The target is a DUF1499 domain-containing protein from Aurantimonadaceae.

Target sequence: MASPLETLWTRLAGPADQGPVDFAHLQRRSVPNDALAASPGAASGKVDLALPVYADAPDALLRRLDAYVAGDGNIERVDDRANPTYRRYVVRTRLLRFPDTVDAEALPAEGGGALLRLYARSQLGKGDFGANAKRLARWAAGLAGI

Starting minibinder: DEEDEIGEEDEEEDRVEFERAVDAFPYNLPFALFLQIRRLAELQEAGDSKLARRMRRFIRDLARRVEEAENQ

This is the structural model for those sequences.
């Protein structure tokens, strides 16, 4: 059951899950409320945070990401589970439960392992004041075990 | 235990969330304040004393912002 505040956000702004992005044709937002993290070669255009190439196979990398975020009760996986190398999450802020969406996709890396791309975007407001970029940095650190 | 004090990272996160709340309701700060008071009640009913304490500080700061705006 959604809390009364979460129900209000849905009424004002629509479902918290903003739906999937197409990473191959991703257009960055014109307002400063999104962030993109990517391994080398995994994204074109503006990348806010560089990610390494991971030793995991692509689906194994996303299982590891899912295990990391599962420890946070403010994060819910919301994708349809049809693509084993793509996941999407709704992340809510601690105090007011503002919804943000994070898309994750892993690609096979040349020579083995996986590239990762993460896209975070706010549903409410025109600015995130760095929250989405900082979130992606925390997720990257979590995957690195630091 | 782990919820006995508000750390520097939590304070920064709360400050950012405060600015997001003001940005989301730029023409209706009293409504933003009302939402925060409702959230405090939810946290108190849930027994989440750490977040409730953070939320009280959040409400105090927004109320000050509302008062300042009304004195303009």
């Amino acid at each position: 059951m959604a809390s009364p505040l979460e129900t209000l956000w849905t009424r004002l702004a629509g479902p918290a899950d903003q739906g999937p992005v197409d990473f191959a044709h991703l257009q960055r937002r014109s307002v400063p409320n999104d962030a993109l993290a990517a391994s080398p070669g995994a994204a074109s255009g503006k990348v806010d945070l560089a990610l390494p190439v991971y030793a995991d196979a692509p689906d194994a990398l996303l299982r590891r990401l899912d295990a990391y975020v599962a420890g946070d009760g403010n994060i819910e996986r919301v994708d349809d589970r049809a693509n084993p190398t793509y996941r999407r999450y709704v992340v809510r802020t601690r105090l007011l439960r503002f919804p943000d969406t994070v898309d994750a996709e892993a690609l096979p890396a040349e020579g083995g392992g996986a590239l990762l791309r993460l896209y975070a975007r706010s549903q409410l407001g025109k600015g995130d004041f760095g929250a989405n970029a900082k979130r992606l940095a925390r997720w990257a650190a979590g995957l690195a075990g630091i | 235990d782990e919820e006995d004090e508000i750390g520097e990272e939590d304070e920064e996160e709360d400050r950012v969330e405060f600015e997001r709340a003001v940005d989301a309701f730029p023409y209706n700060l009293p409504f933003a304040l009302f939402l925060q008071i409702r959230r405090l009640a939810e946290l108190q009913e849930a027994g989440d004393s750490k977040l409730a304490r953070r939320m009280r500080r959040f409400i105090r700061d927004l109320a000050r912002r509302v008062e300042e705006a009304e004195n303009q």

Every structure and every effect on binding described here comes from computation, not experiment.

## Mutant 1

E17L + E19Q + R39I is predicted to weaken binding, and the model cannot place the binder with confidence. In the starting design, Glu17 and Arg39 both hydrogen-bond to the backbone of the target's Arg94–Leu96 loop. Leucine and isoleucine side chains cannot do this, which may matter more than the conservative change beside the target's Phe129.

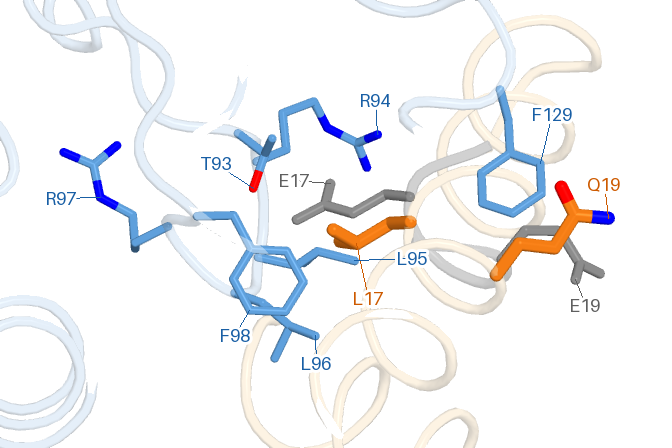
E17L and E19Q near target Thr93–Phe98 and Phe129, with old side chains gray, new ones orange and target residues blue. Only one of the repeated predictions is pictured each time, with dashes for its possible hydrogen bonds; only those that persist from model to model count as bonds in the text.

## Mutant 2

With E17R + R20E, computed binding goes down sharply and no reliable complex emerges. The binder's Arg20 had formed a salt bridge with target Asp100 and a hydrogen bond with Ser122. Glutamate would probably repel Asp100, while arginine at 17 cannot accept the loop's hydrogen bonds.

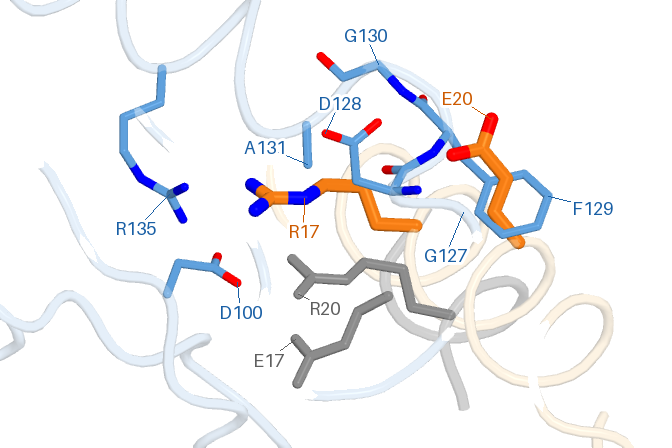
E17R and R20E, overlaid on the earlier pose, near target Asp100, Phe129 and Arg135.

## Mutant 3

R38L + E45A strongly outperforms the starting design in silico and becomes the working design. The binder's Arg38 only grazed target Pro4, whereas Leu38 packs against Leu5, plausibly a better match for this nonpolar helix. Position 45 makes no lasting contact either way. Nearby, the binder's Phe34 takes over from Leu35 against target Leu8 and Trp9.

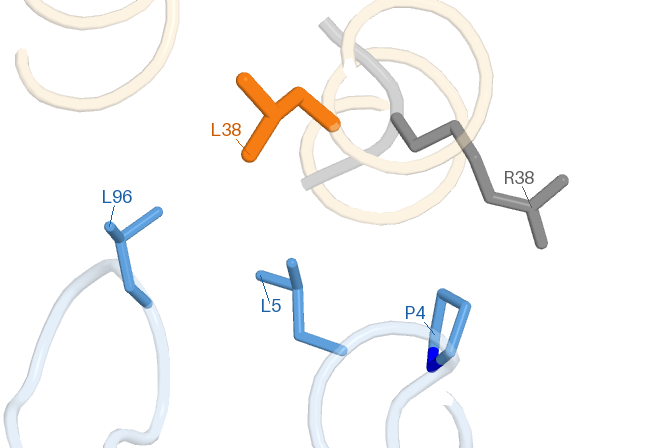
R38L beside target Pro4, Leu5 and Leu96.

## Mutant 4

A24L + L35I is expected to help, and both mutations are carried forward. The binder's Leu24 keeps alanine's contacts with target Phe98 and Leu124 and also reaches Trp9. Ile35 engages target Leu5, Leu8 and Trp9, which Leu35 had ceased to touch. Either mutation could contribute by covering more hydrophobic surface.

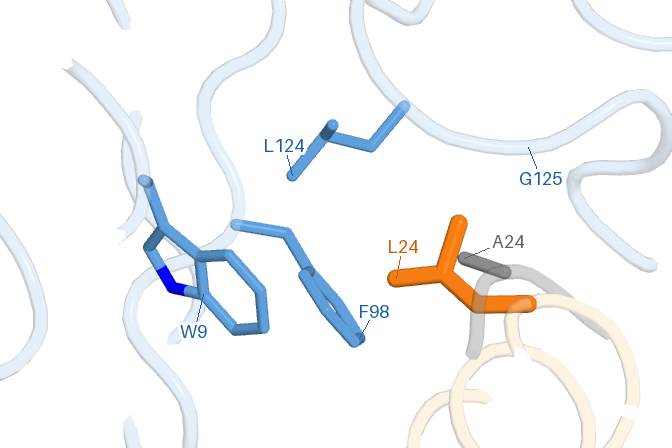
A24L among target Trp9, Phe98 and Leu124.

## Mutant 5

L24M + L51F is much less likely to bind, by the model. The binder's Met24 keeps leucine's partners and adds target Gly125, but Phe51 holds only Leu95, losing Arg94. The binder shifts, and its Phe25 and Ile35 leave target Trp9. The new shapes may fit poorly despite remaining hydrophobic.

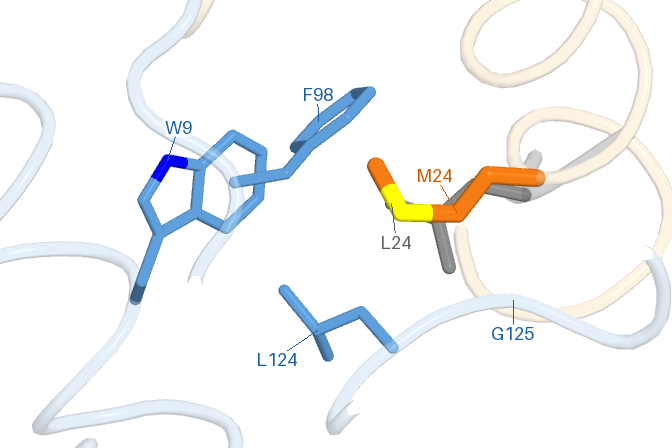
L24M near target Trp9, Phe98, Leu124 and Gly125.

## Mutant 6

E17N + E19S leaves computed binding about the same and is not kept. The binder's Asn17 still hydrogen-bonds to target Thr93 and the Leu96 backbone, losing only the bond to Leu95. Ser19 touches target Phe129 as glutamate did. Hydrogen bonding therefore seems more important than charge at position 17.

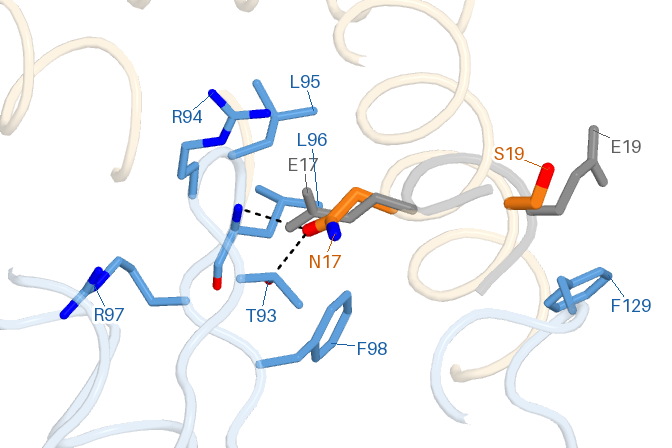
E17N and E19S near target Thr93, Leu95, Leu96 and Phe129.

## Mutant 7

L24A + R39Y + R54A is predicted to weaken binding greatly. The binder's Arg39 had packed against target Leu5 and Leu95–Arg97 while bonding to the loop backbone, and tyrosine keeps none of this. Ala24 loses target Trp9 and Phe98. Removing the binder's Arg54 from beside target Arg94 should ease repulsion, but any benefit is apparently outweighed.

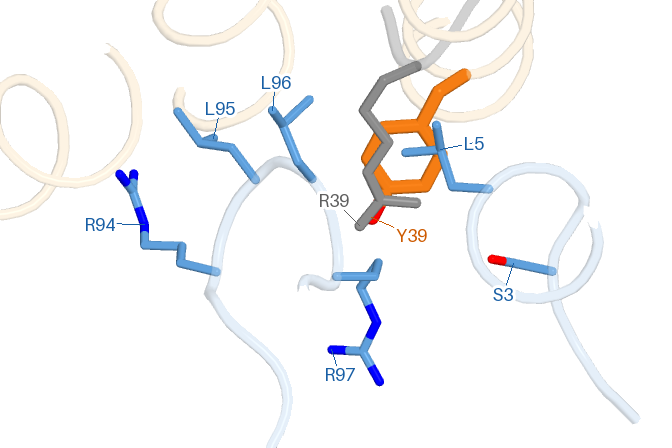
R39Y near target Leu5 and Arg94–Arg97.

## Mutant 8

D10R + E42R + F58L underperforms badly in silico, with no dependable placement of the binder. Arg10 would bring positive charge toward target Arg94. The mutant also replaces Glu42, which bonded to the target's Leu5 backbone, and shrinks Phe58, which covered target Leu95 and Leu96. The three effects cannot be separated.

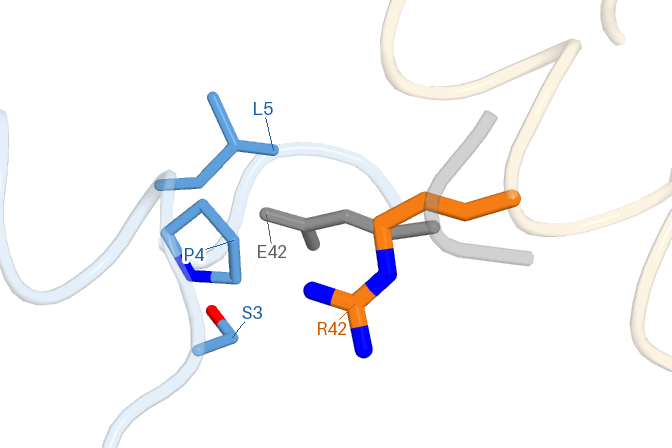
E42R beside target Ser3, Pro4 and Leu5.

## Mutant 9

For E13P + E19N + L51I, computed binding goes down steeply. The binder's Pro13 gives up a salt bridge to target Arg138 and probably disturbs the first helix, since proline lacks a backbone NH. Ile51 keeps target Arg94 but loses Leu95, while Asn19 still touches Phe129.

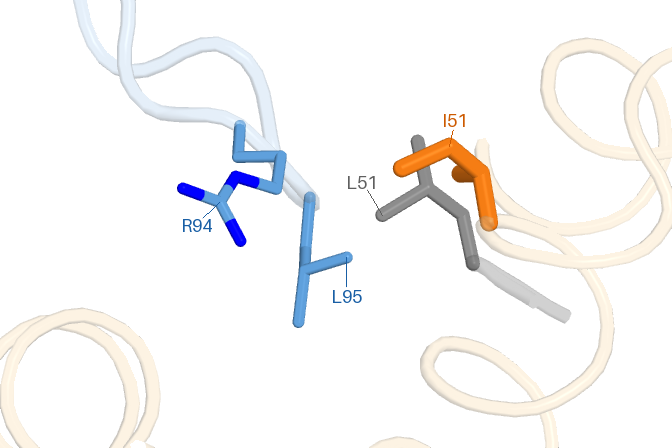
L51I beside target Arg94 and Leu95.

## Mutant 10

E13D + E17R is expected to hurt considerably. The binder's Arg17 abandons target Thr93 and the loop backbone for Asp100 and Ser122, close to the like-charged Arg135, and the binder shifts. Asp13 trades target Arg138 for Lys134. The new polar contacts seem a poor substitute for the original anchor.

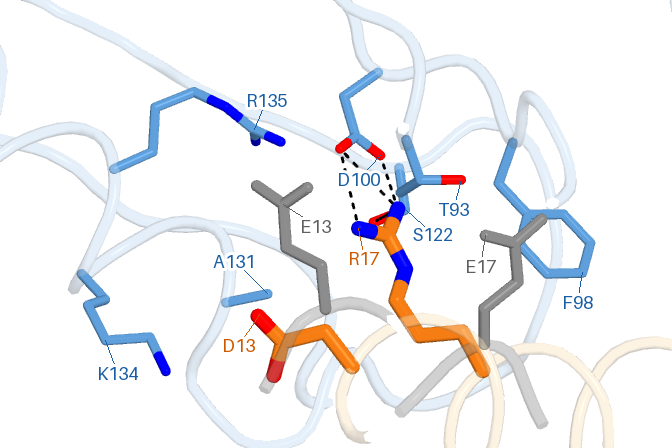
E17R and E13D, with the old binder overlaid on the new pose, near target Thr93, Asp100, Ser122 and Lys134.

## Mutant 11

A21V + I35A is less likely to bind, by the model. The binder's Val21 adds target Leu96 to its Phe98 contact, but Ala35 no longer reaches Leu5, Leu8 or Trp9. That lost packing is a plausible cause, and the binder's Arg39 also loses part of its hold.

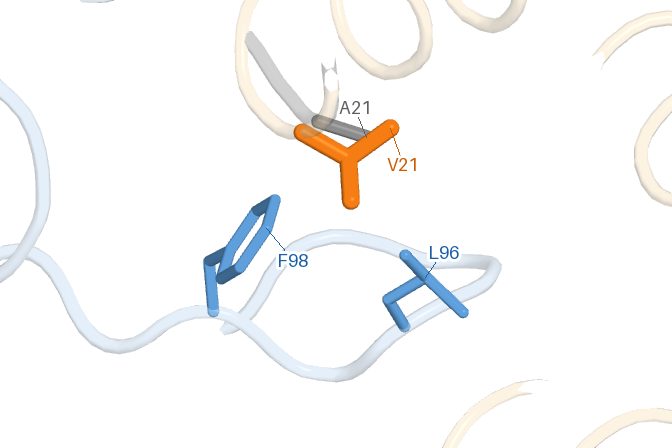
A21V against target Leu96 and Phe98.

## Mutant 12

L24A + R39D is predicted to weaken binding substantially. The binder's Ala24 loses target Trp9, and Asp39 makes no stable contact. Although an acid removes the like-charge pairing with target Arg97, it probably lacks arginine's reach and cannot donate the same hydrogen bonds. As in mutant 7, L24A shares the possible blame.

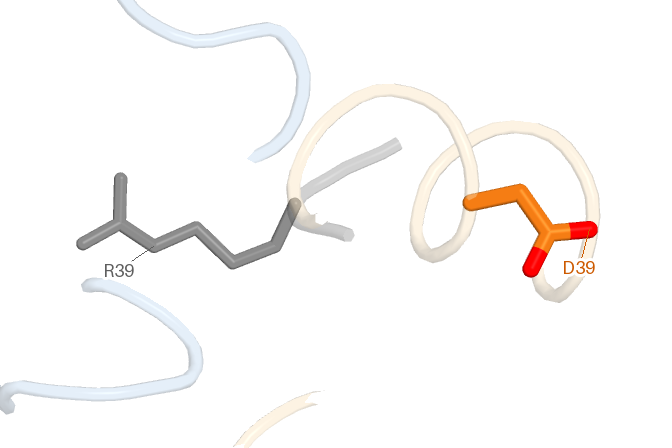
R39D, with the old binder overlaid on the new pose and no target residue near enough to draw.

## Mutant 13

E13L + A21F falls far below the working design in silico. The binder's Leu13 merely brushes target Arg138, where glutamate formed a salt bridge. Phe21 adds target Trp9 and Leu96, yet the binder's Val16 loses Phe129 and Ala131 on the target. The ring may be crowding the first helix out of position.

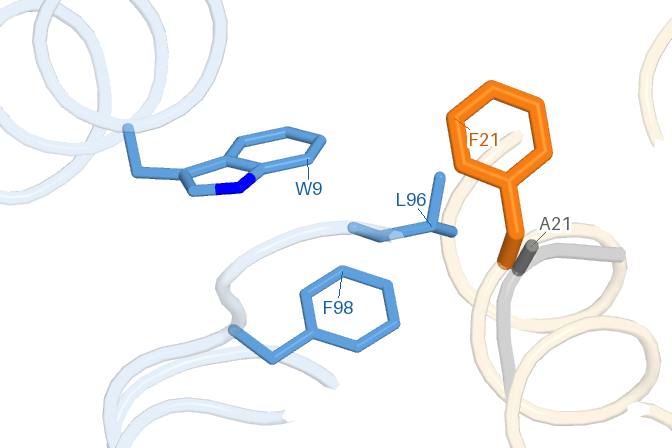
A21F among target Trp9, Leu96 and Phe98.

## Mutant 14

E17T + A21W + F25W sends computed binding down a long way. The binder's Thr17 touches only target Leu96 and makes none of glutamate's hydrogen bonds, perhaps because it is too short. Trp21 gains target Trp9 and Leu96, and Trp25 stays on Trp9, but the added aromatic bulk does not appear to compensate.

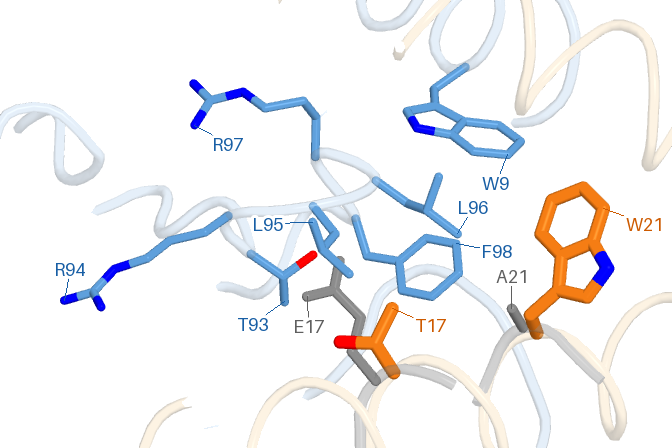
E17T and A21W near target Trp9 and Thr93–Phe98.

## Mutant 15

D23E + E42K makes little difference to predicted binding, so the working design stands. The binder's longer Glu23 reaches the backbone of target Lys126 and Gly127, while Lys42 loses Pro4 and the bond to Leu5. Gain and loss may cancel, or neither may count for much.

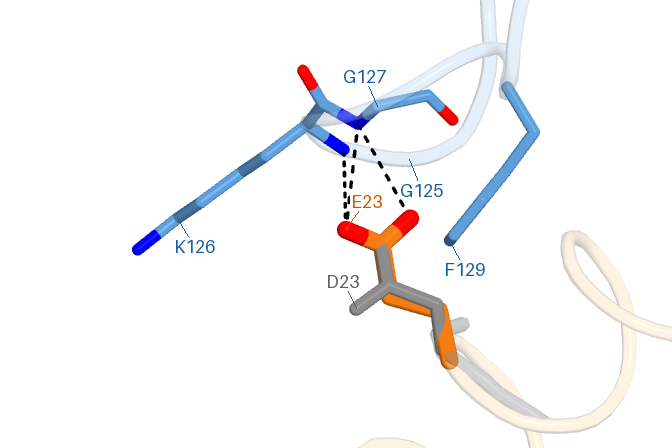
D23E beside target Gly125–Gly127 and Phe129.

## Mutant 16

D10E + E13D + D14A is predicted to strengthen binding and becomes the working design. The binder's Glu10 forms a salt bridge with target Arg94, which aspartate hardly reached. Asp13 pairs with target Lys134 as well as Arg138, and Ala14 stays against Leu95 without bringing a charge to it. All three look favorable, though none is tested alone. E13D also appeared in mutant 10, suggesting that E17R drove that loss.

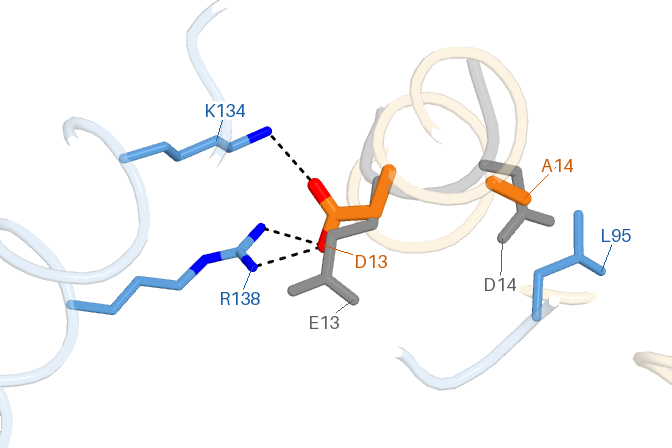
E13D and D14A near target Leu95, Lys134 and Arg138.

## Mutant 17

E17L + E42Q + F58W is far less likely to bind, by the model, which finds no convincing arrangement. The binder's Leu17 cannot reproduce glutamate's bonds to target Thr93 and the Arg94–Leu96 backbone, echoing mutant 1. Gln42 and the larger Trp58, replacing residues beside target Pro4 and Leu95 respectively, may add to the damage.

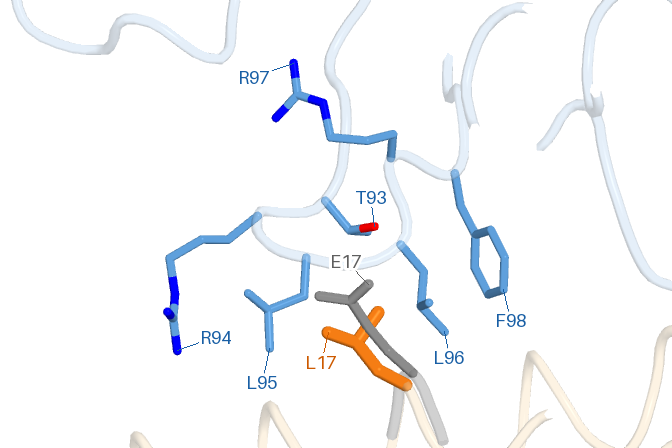
E17L beside target Thr93–Phe98.

## Mutant 18

E42Q + L51I + F58I is expected to hurt badly. The binder's Gln42 keeps target Pro4 but loses hydrogen bonds to Ser3 and Leu5. Ile51, Ile58 and Ala14 all withdraw from target Leu95. Because mutant 15 tolerated lost contacts at position 42, uncovering Leu95 seems the likelier cause.

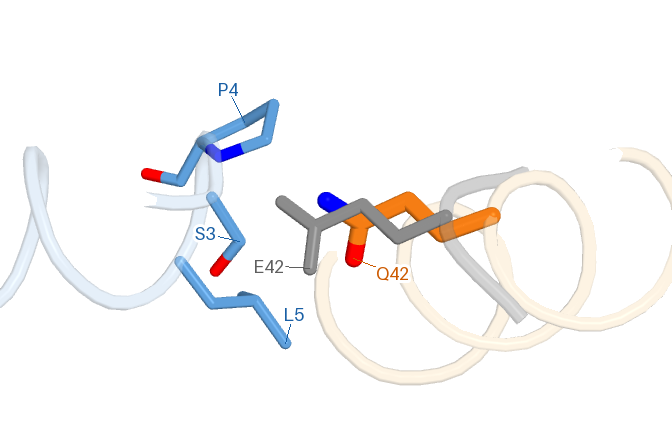
E42Q beside target Ser3, Pro4 and Leu5.

## Mutant 19

L24K + E42P underperforms severely in silico, leaving the binder's placement uncertain. Lysine would put a charge where the binder's Leu24 packed against target Trp9 and Leu124. Proline cannot make Glu42's hydrogen bonds and may distort the binder's second helix.

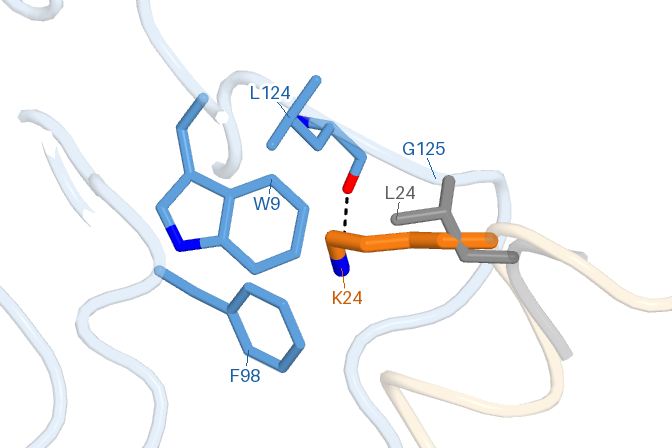
L24K near target Trp9, Phe98 and Leu124.

## What the target favors

The best design is mutant 16, which carries D10E + E13D + D14A + A24L + L35I + R38L + E45A and is predicted to bind far better than the starting design.

Final sequence: DEEDEIGEEEEEDARVEFERAVDLFPYNLPFALFIQILRLAELQAAGDSKLARRMRRFIRDLARRVEEAENQ

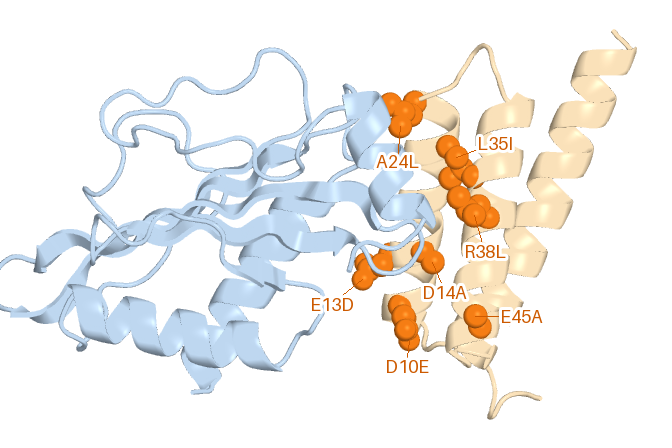
The final complex, with the target pale blue, the binder pale orange and the mutated side chains as orange spheres.

The predictions favor a binder that grips the target's Thr93–Leu96 segment with both hydrogen bonds and hydrophobic packing. Binder position 17 needs a well-placed acceptor, glutamate or asparagine, and position 39 suits arginine. Leu51, Met55 and Phe58 of the binder cover target Leu95, with a small residue at 14 alongside.

The target's Pro4, Leu5, Leu8, Trp9 and Leu124 call for aliphatic partners, supplied by the binder's Leu24, Ile35 and Leu38. Around this core, the model prefers complementary charges: binder acids at 10 and 13 for target Arg94, Lys134 and Arg138, and binder Arg20 for target Asp100. Binder positions 19 and 23 appear more forgiving.

Since every mutant combines several mutations, the cautions are inferences. The predictions argue against leucine, threonine or arginine at binder position 17, replacing Arg20 or Arg39, enlarging Ala21, shrinking Leu24 or Ile35, placing a charge at 24, loosening the cover on target Leu95, and putting proline in the contacting helices.